# Nanobody design against a Nocardioides TlpA disulfide reductase family protein

The starting design was a 114-residue nanobody (VHH), modelled against a TlpA disulfide reductase family protein from Nocardioides. All complex structures here were predicted, and effects on binding were inferred from those models rather than measured.

Target sequence: MRVLPDLSLRCLTSQEEVRLRDLGGRAMVVNLWATWCGPCRAEMPMLQAAHDDLGGQVAFLGVGTKDPSTVAGPFLEEVGVRYPQVVDPAAELLRATQVPGLPVTLFLAPDGEIVDQHIGRLDRDTLDELVAKILEDAASRH

Starting nanobody: QVQLVESGGGLVQVGGSLRLSCVVSGSISSIVSMGWYRQAPGKRREMVADIFLGVDKNYAGSVKGRFTISRDNAKKTSYLQMNNVKPEDTGVYYCRLAIKRAYWGQGTQVTVSS

Backbone model:
């Protein structure tokens, strides 16, 4: 809840394991999605646009939930998402959130603390508000 | 203990090229992001280029198309290839590493002269 669980998930493109507790040093948006999730499909192009607009100020990480890696790649190409992805076929991260459905979006401060959680589809205004909150929190801590 | 050592700075003519290197030393498990920032006198430190999880490359608009960031994972080294340099590229260039928190190098001076 307050920090990411001690899980290692495989990066889709590099096949390397990413230890979730090593994620830090920058404000971050972590988006849990699945290929069968209509609301996920609806929001993901907007998430990519926000990634591009923020220019590395905020890191974006996708978590392909309950999907094998072989279906995740074509789906990401279809929705136009290019930021890094890890795969969670056993839904371990989703289970740790205690949220029964997708999408789920986590908003992390640079120290790895989960500052906010959004359940369900995001629109751009809500995303911008939550991102501004984690950037404001990061500035106060410095 | 983690240390970052920059090298490759110096004097370069306008339109010329320079390659900066940053070597990570110490015991670390994995690198989440690795990048370059710069600071000109009297200005704030600004991001130049960054690689997140080895694949997501981001550039400041002022250097896009001229600078290229890359990484050699085996050597734990980041490179910044600076091409077609301009006077406004003058400044101290810092390597930045992120694992759980940000680590910074001591900086290397780049001076662009006509």
């Amino acid at each position: 809840m307050r920090v990411l669980p001690d899980l290692s998930l495989r990066c889709l493109t590099s096949q390397e394991e990413v230890r979730l507790r090593d994620l830090g040093g920058r404000a971050m948006v972590v988006n849990l999605w699945a290929t069968w999730c209509g609301p996920c499909r609806a929001e993901m192009p907007m998430l990519q646009a926000a990634h591009d607009d923020l220019g590395g100020q905020v890191a974006f990480l996708g978590v392909g939930t309950k999907d094998p890696s072989t279906v995740a790649g074509p789906f990401l190409e279809e929705v136009g998402v290019r930021y890094p992805q890890v795969v969670d076929p056993a839904a371990e991260l989703l289970r740790a959130t205690q949220v029964p459905g997708l999408p789920v979006t986590l908003f992390l401060a640079p120290d790895g603390e989960i500052v906010d959680q959004h359940i369900g589809r995001l629109d751009r205004d809500t995303l911008d508000e939550l991102v501004a909150k984690i950037l404001e929190d990061a500035a106060s801590r410095h | 203990q983690v240390q970052l050592v920059e090298s490759g700075g110096g004097l370069v003519q306008v339109g010329g090229s320079l390659r900066l290197s940053c070597v990570v030393s110490g015991s670390i498990s994995s690198i989440v992001s690795m990048g370059w920032y710069r600071q000109a006198p009297g200005k704030r430190r600004e991001m130049v280029a960054d690689i997140f999880l080895g694949v997501d490359k981001n550039y400041a608009g002022s250097v896009k198309g001229r600078f290229t960031i890359s990484r050699d994972n085996a050597k734990k080294t980041s490179y910044l290839q600076m091409n077609n340099v301009k006077p406004e590229d003058t400044g101290v260039y810092y390597c930045r590493l992120a694992i759980k928190r940000a680590y910074w190098g001591q900086g290397t001076q780049v001076t662009v002269s006509s």

Residues are numbered sequentially along each chain, without an antibody numbering scheme. In the starting model, the nanobody's CDR2 lay across a largely nonpolar patch: F52 rested on target M28, A59 and P84, L53 on V18 and P84, and V55 on P84. Binder D56 hydrogen-bonded to target H51, and binder N58 lay against the target's G55–G56 loop.

In CDR1, V32 sat against the helical target residues D22 and L23. Target R26 formed a hydrogen bond with binder S33 and a salt bridge with binder D50. From CDR3, R96 hydrogen-bonded to the backbone of target G25, with its positive charge close to that of R26.

Each mutant was made from the best design so far, called the incumbent, and compared with it. The starting design was the first incumbent, and all swaps were in the nanobody.

Mutant 1. L53→Y with N58→D, both in CDR2, was predicted to weaken binding sharply. L53 had fitted against target V18 and P84, and N58 against target G55 and G56. The mutant could not be placed reliably, so its new contacts were unknown. Tyrosine may have been too bulky, or aspartate's charge unwelcome beside the glycine loop, but the pair could not be separated. Neither swap was kept.

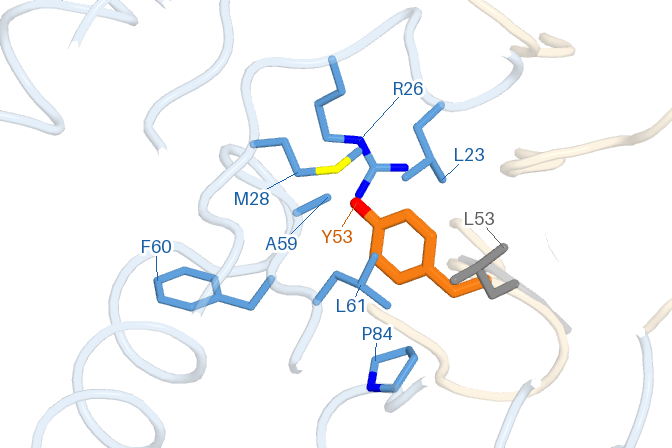
L53→Y laid onto the earlier design's pose near target L23, M28, L61 and P84, with the old side chain in gray, the new one in orange and target residues in blue. In every panel, a dashed line is a polar contact in that particular model; some don't hold up in repeat predictions, and the text doesn't count them.

Mutant 2. D56→G in CDR2 was expected to reduce affinity. The aspartate had hydrogen-bonded to target H51 and pressed against both H51 and P84, whereas glycine only grazed P84. Binder N58 also lost touch with target G56. Elsewhere, binder F52 reached target L61 and binder K100 formed a backbone hydrogen bond with target D22, but these gains apparently did not make up for the missing side chain. The incumbent stayed.

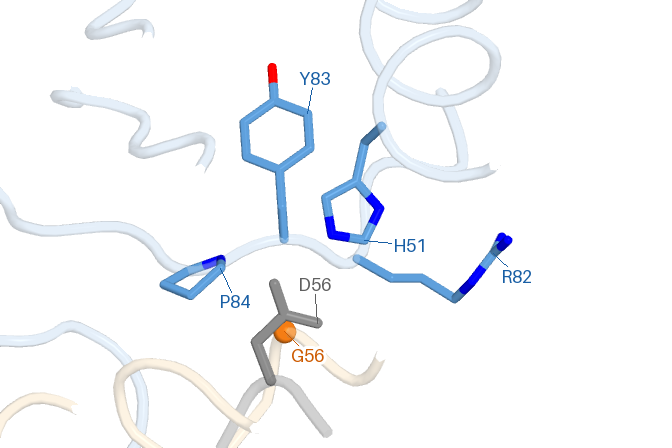
D56→G with target H51, R82, Y83 and P84.

Mutant 3. For L53→V with N58→A, the prediction was much weaker binding. Both swaps shortened CDR2 side chains, which may have pulled them away from target V18 and P84 and from the glycine loop. No trustworthy pose emerged to check this, and both were dropped. With mutant 1, the result suggested that this pair of positions was sensitive to replacement, though it did not show which mattered more.

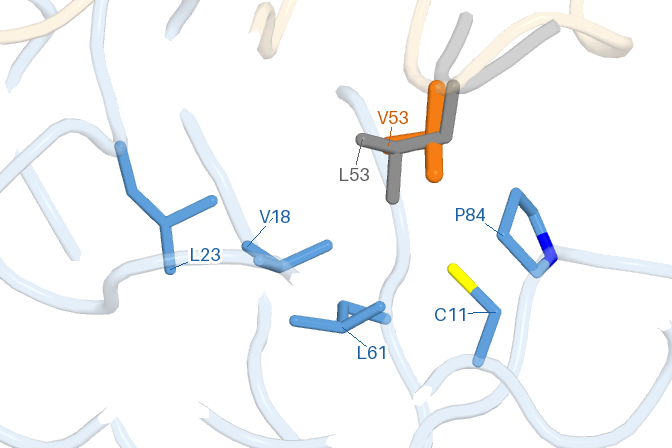
L53→V with target C11, V18, L23, L61 and P84.

Mutant 4. S29→R in CDR1 left predicted binding about the same. Serine had only brushed target D22, and arginine found no lasting partner. Although it could in principle have paired with that aspartate, the position seemed too peripheral to use the charge. S29 was retained.

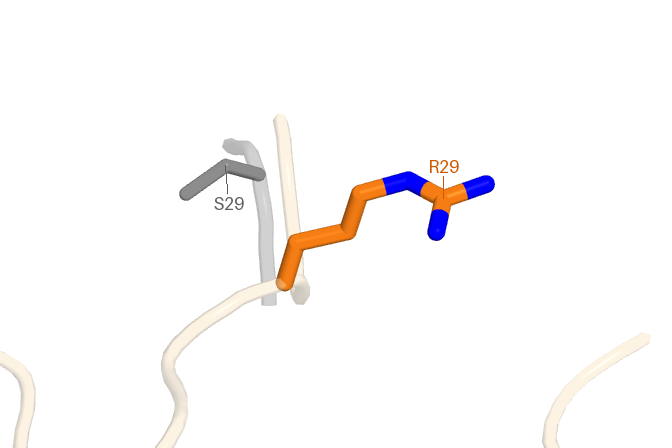
S29→R, with the old binder laid onto the new pose and no target residue close enough to be drawn.

Mutant 5. A102→L in CDR3 was predicted to weaken binding. Alanine had made only glancing contact with target G25, while leucine settled against it. The contacts did not explain the loss, and fuller packing alone was evidently no guarantee of a better design. The swap was discarded.

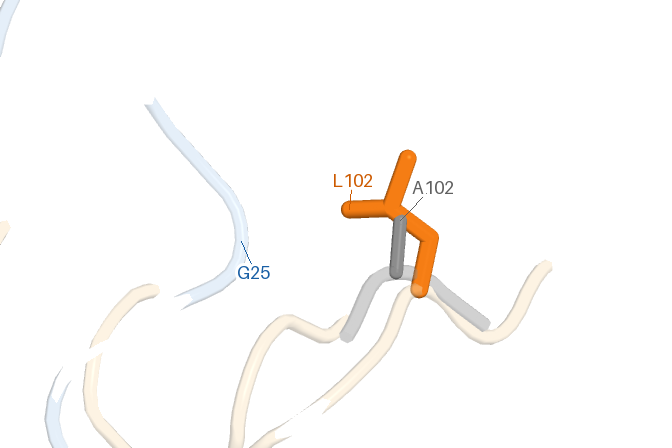
A102→L with target G25.

Mutant 6. S33→E in CDR1 with K100→Y in CDR3 made little difference to expected affinity. Glutamate replaced serine's hydrogen bond to target R26 with a salt bridge. Tyrosine merely skimmed target R21, D22 and G24, much as lysine had. Binder R71 gained a salt bridge with target E16 and binder I99 met target D22, but N58 came away from the glycine loop. Gains and losses may have cancelled, and the incumbent was unchanged.

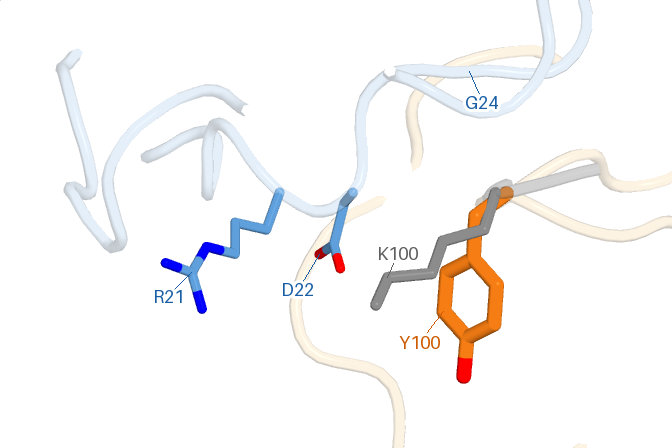
K100→Y with target R21, D22 and G24.

Mutant 7. Weaker binding was predicted for F52→Y with N58→S in CDR2. F52 had rested among target M28, A59 and P84, where tyrosine's hydroxyl might have lacked room or a polar partner. Serine also offered less reach toward the glycine loop than asparagine. The mutant's pose was uncertain, so both explanations remained conjecture, and neither swap was carried forward.

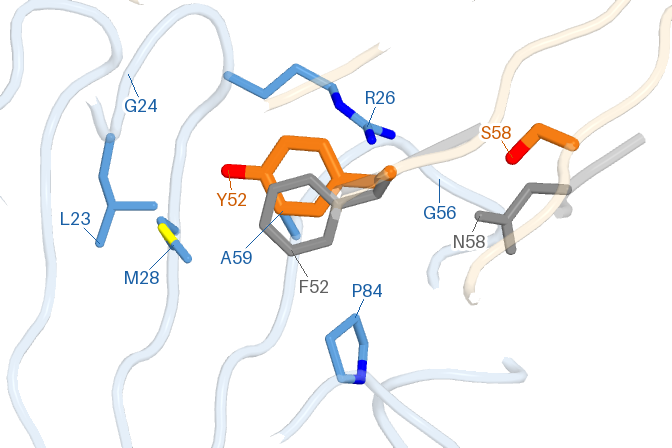
F52→Y and N58→S with nearby target residues including R26, M28, G56, A59 and P84.

Mutant 8. D50→W with F52→L, again in CDR2, was expected to reduce affinity. Tryptophan removed the acid that had paired with target R26, and leucine put a smaller side chain in place of the ring on the nonpolar patch. Either could have been costly, and the model gave no dependable placement to tell them apart. D50 and F52 stayed.

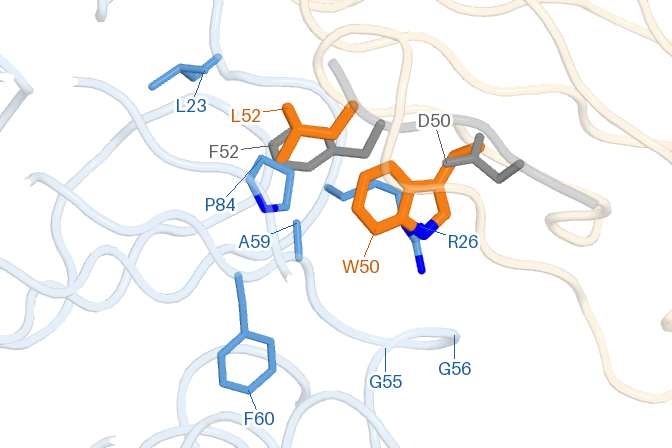
D50→W and F52→L with nearby target residues including L23, R26, A59 and P84.

Mutant 9. S29→Q in CDR1 was predicted neither to strengthen nor to weaken binding appreciably. Like arginine before it, glutamine gave up serine's faint touch on target D22 and held no consistent contact. Similar results with charged and neutral side chains suggested that this position contributed little. The swap was not adopted.

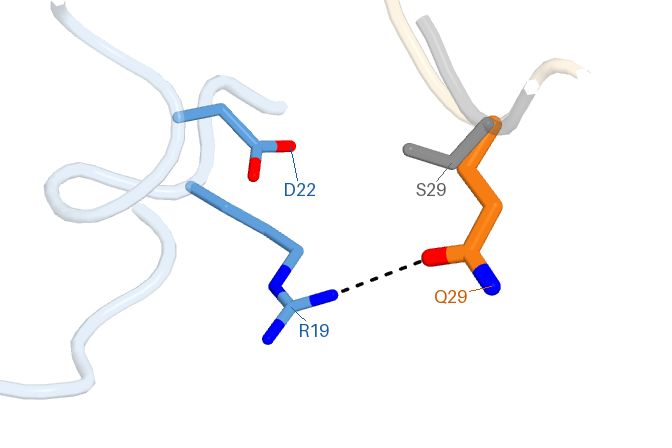
S29→Q with target R19 and D22.

Mutant 10. V32→I in CDR1 with K100→G in CDR3 was predicted to strengthen binding greatly. Isoleucine kept valine's contacts with target D22 and L23 using a slightly larger side chain. Lysine had only skirted the target around R21–G25 and P110, whereas glycine formed backbone-to-backbone hydrogen bonds with target D22 and G24. Binder A98 now lay against target G25, I99 against D22, and F52 against L61. Glycine's small size and flexibility plausibly let CDR3 seat more closely, although the swaps came together and neither could take sole credit. This mutant became the incumbent.

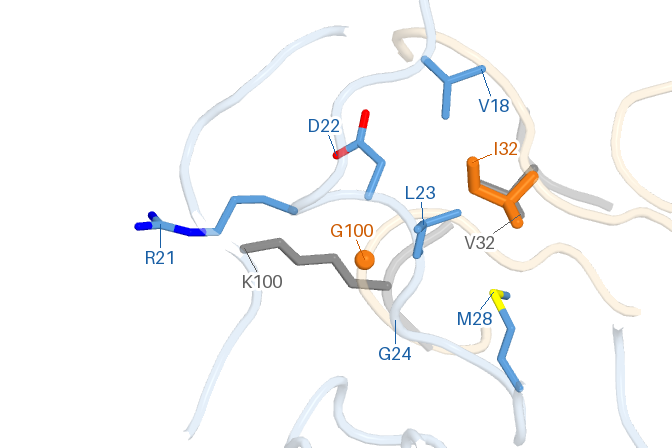
V32→I and K100→G with nearby target residues including R21, D22, L23 and G24.

Mutant 11. S33→D in CDR1 was expected to enhance affinity. Serine's hydrogen bond to target R26 became a salt bridge, so D33 joined D50 around that arginine. The added negative charge may also have eased the closeness of binder R96 to R26. Binder F52 gained target L23, L53 gained target C11, and framework R71 paired with target E16, while framework M47 lost contact with target G56. The mutant took over as incumbent, carrying I32, D33 and G100.

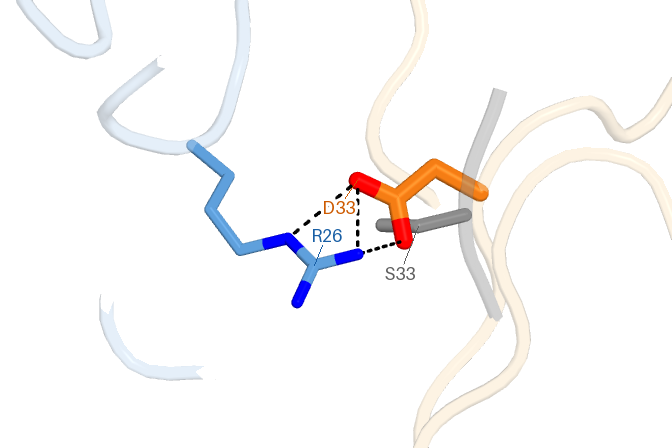
S33→D with target R26.

Mutant 12. I28→V in CDR1 left expected affinity essentially unchanged. Neither side chain was in regular contact with the target, so removing one carbon presumably had little bearing on the interface. The incumbent kept I28.

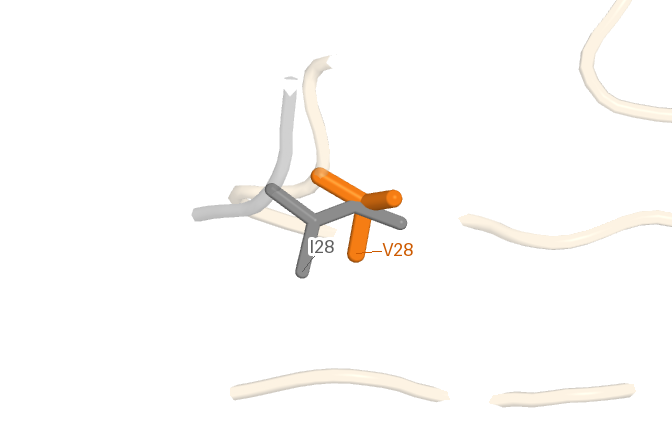
I28→V, with no target residue close enough to be drawn.

Mutant 13. D56→E in CDR2 with I99→W in CDR3 was predicted to weaken binding. Glutamate preserved the hydrogen bond to target H51 and the packing on H51 and P84. Tryptophan stayed against target D22, added a hydrogen bond to it, and formed a backbone hydrogen bond with target G24. The one contact lost was between binder L53 and target C11. The larger side chains may have shifted the fit, but the contacts gave no clear explanation, and both swaps were set aside.

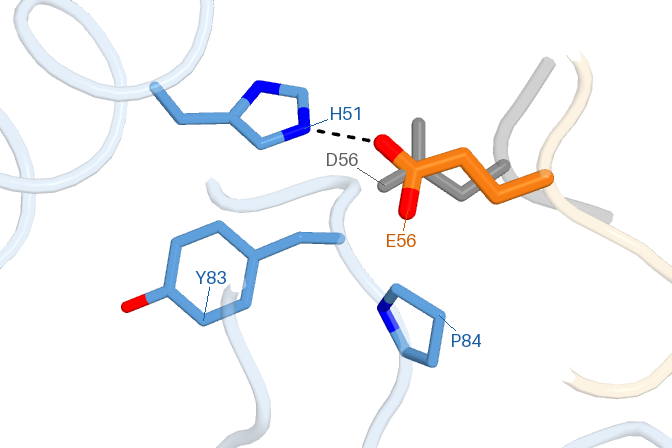
D56→E with target H51, Y83 and P84.

Mutant 14. With I32→F in CDR1, predicted binding held about level. Phenylalanine covered target D22 and L23, as isoleucine had. Binder D33 gained packing on target R26, while binder F52 lost target L23. The site thus appeared to accept a larger hydrophobic side chain without rewarding it, and I32 remained.

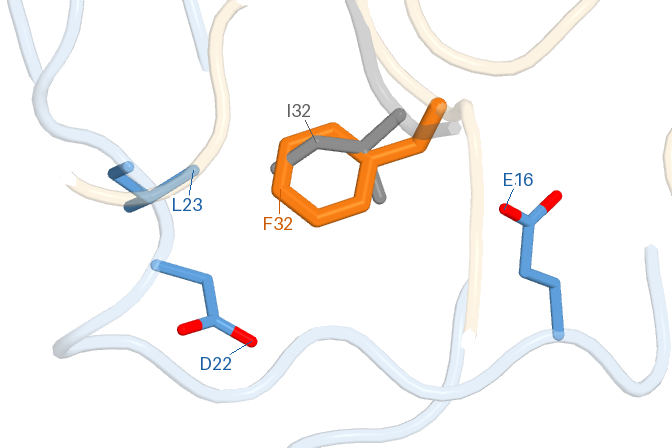
I32→F with target E16, D22 and L23.

Mutant 15. D33→A in CDR1 with G100→K in CDR3 was expected to reduce affinity substantially. Alanine gave up the salt bridge with target R26 and made no stable contact. The restored lysine leaned on target R21, another positive residue, and the backbone hydrogen bonds to D22 and G24 disappeared. Binder L53 also left target C11, and N58 left the glycine loop. The result was consistent with both polar anchors mattering, though their shares were unresolved. The incumbent stood.

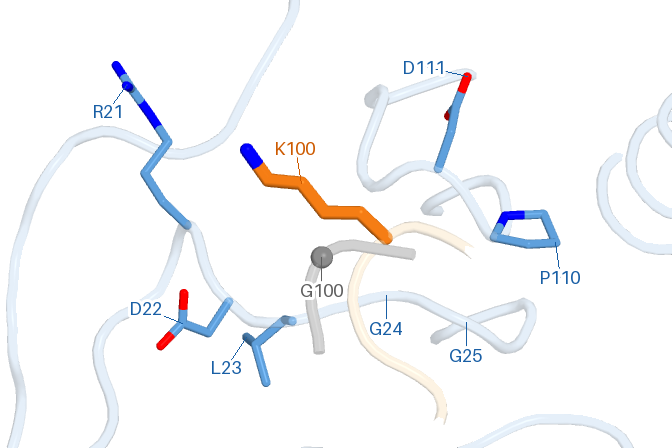
G100→K with nearby target residues including R21, D22, G24 and P110.

Mutant 16. A large loss in binding was predicted for S30→R with D33→E, both in CDR1. Serine had scarcely reached target E16, while arginine packed against it and formed a salt bridge. Glutamate kept the salt bridge with target R26 and added packing there. However, binder R71 lost its own bridge to E16, L53 lost target C11, and A98 lost target G25. R30 may simply have displaced R71 while the longer side chains disturbed the wider fit. Glutamate at 33 had appeared in mutant 6 without a net loss, so it could not be singled out. Neither swap was kept.

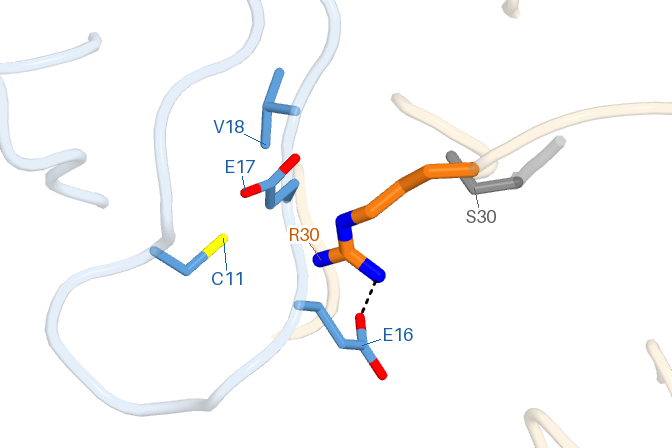
S30→R with target C11, E16, E17 and V18.

The best design overall was mutant 11, which differed from the start by V32→I, S33→D and K100→G. It was predicted to bind much more strongly than the starting nanobody, and its interface was modelled with confidence.

Final nanobody: QVQLVESGGGLVQVGGSLRLSCVVSGSISSIIDMGWYRQAPGKRREMVADIFLGVDKNYAGSVKGRFTISRDNAKKTSYLQMNNVKPEDTGVYYCRLAIGRAYWGQGTQVTVSS

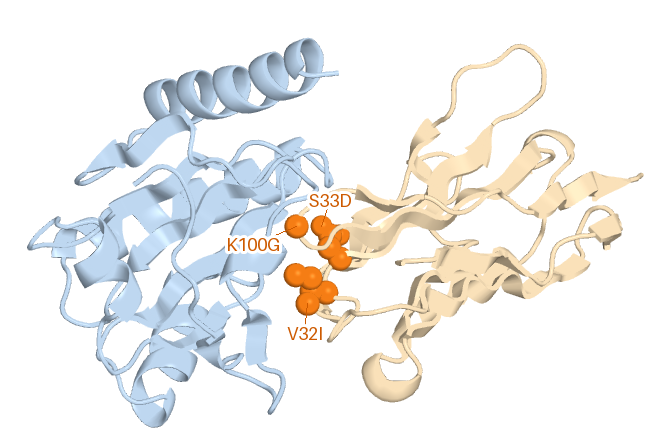
The final complex, with the target in pale blue, the binder in pale orange and the side chains that differ from the start as orange spheres.

For this target, the predictions favored a hydrophobic CDR2 core, with binder F52, L53 and V55 covering target C11, V18, L23, M28, A59, L61 and P84. Beside it, they favored binder D56 hydrogen-bonding to target H51 and binder N58 against the glycine loop. Target R26 was best matched by short acidic side chains at binder 33 and 50, and target E16 by framework R71. Along target D22–G25, the preferred arrangement was a hydrophobic residue at binder 32 and a closely seated CDR3, with R96, A98 and I99 in contact and G100 bonding through its backbone.

The predictions argued against removing the side chain at binder 56, putting leucine at 102, or combining the loss of the acid at 33 with lysine at 100. Every mutant that altered 50, 52, 53 or 58 fared worse, though always as a double swap without a reliable pose. Swaps at 28 and 29 offered nothing, and new contacts from larger side chains brought no predicted benefit when established ones were lost.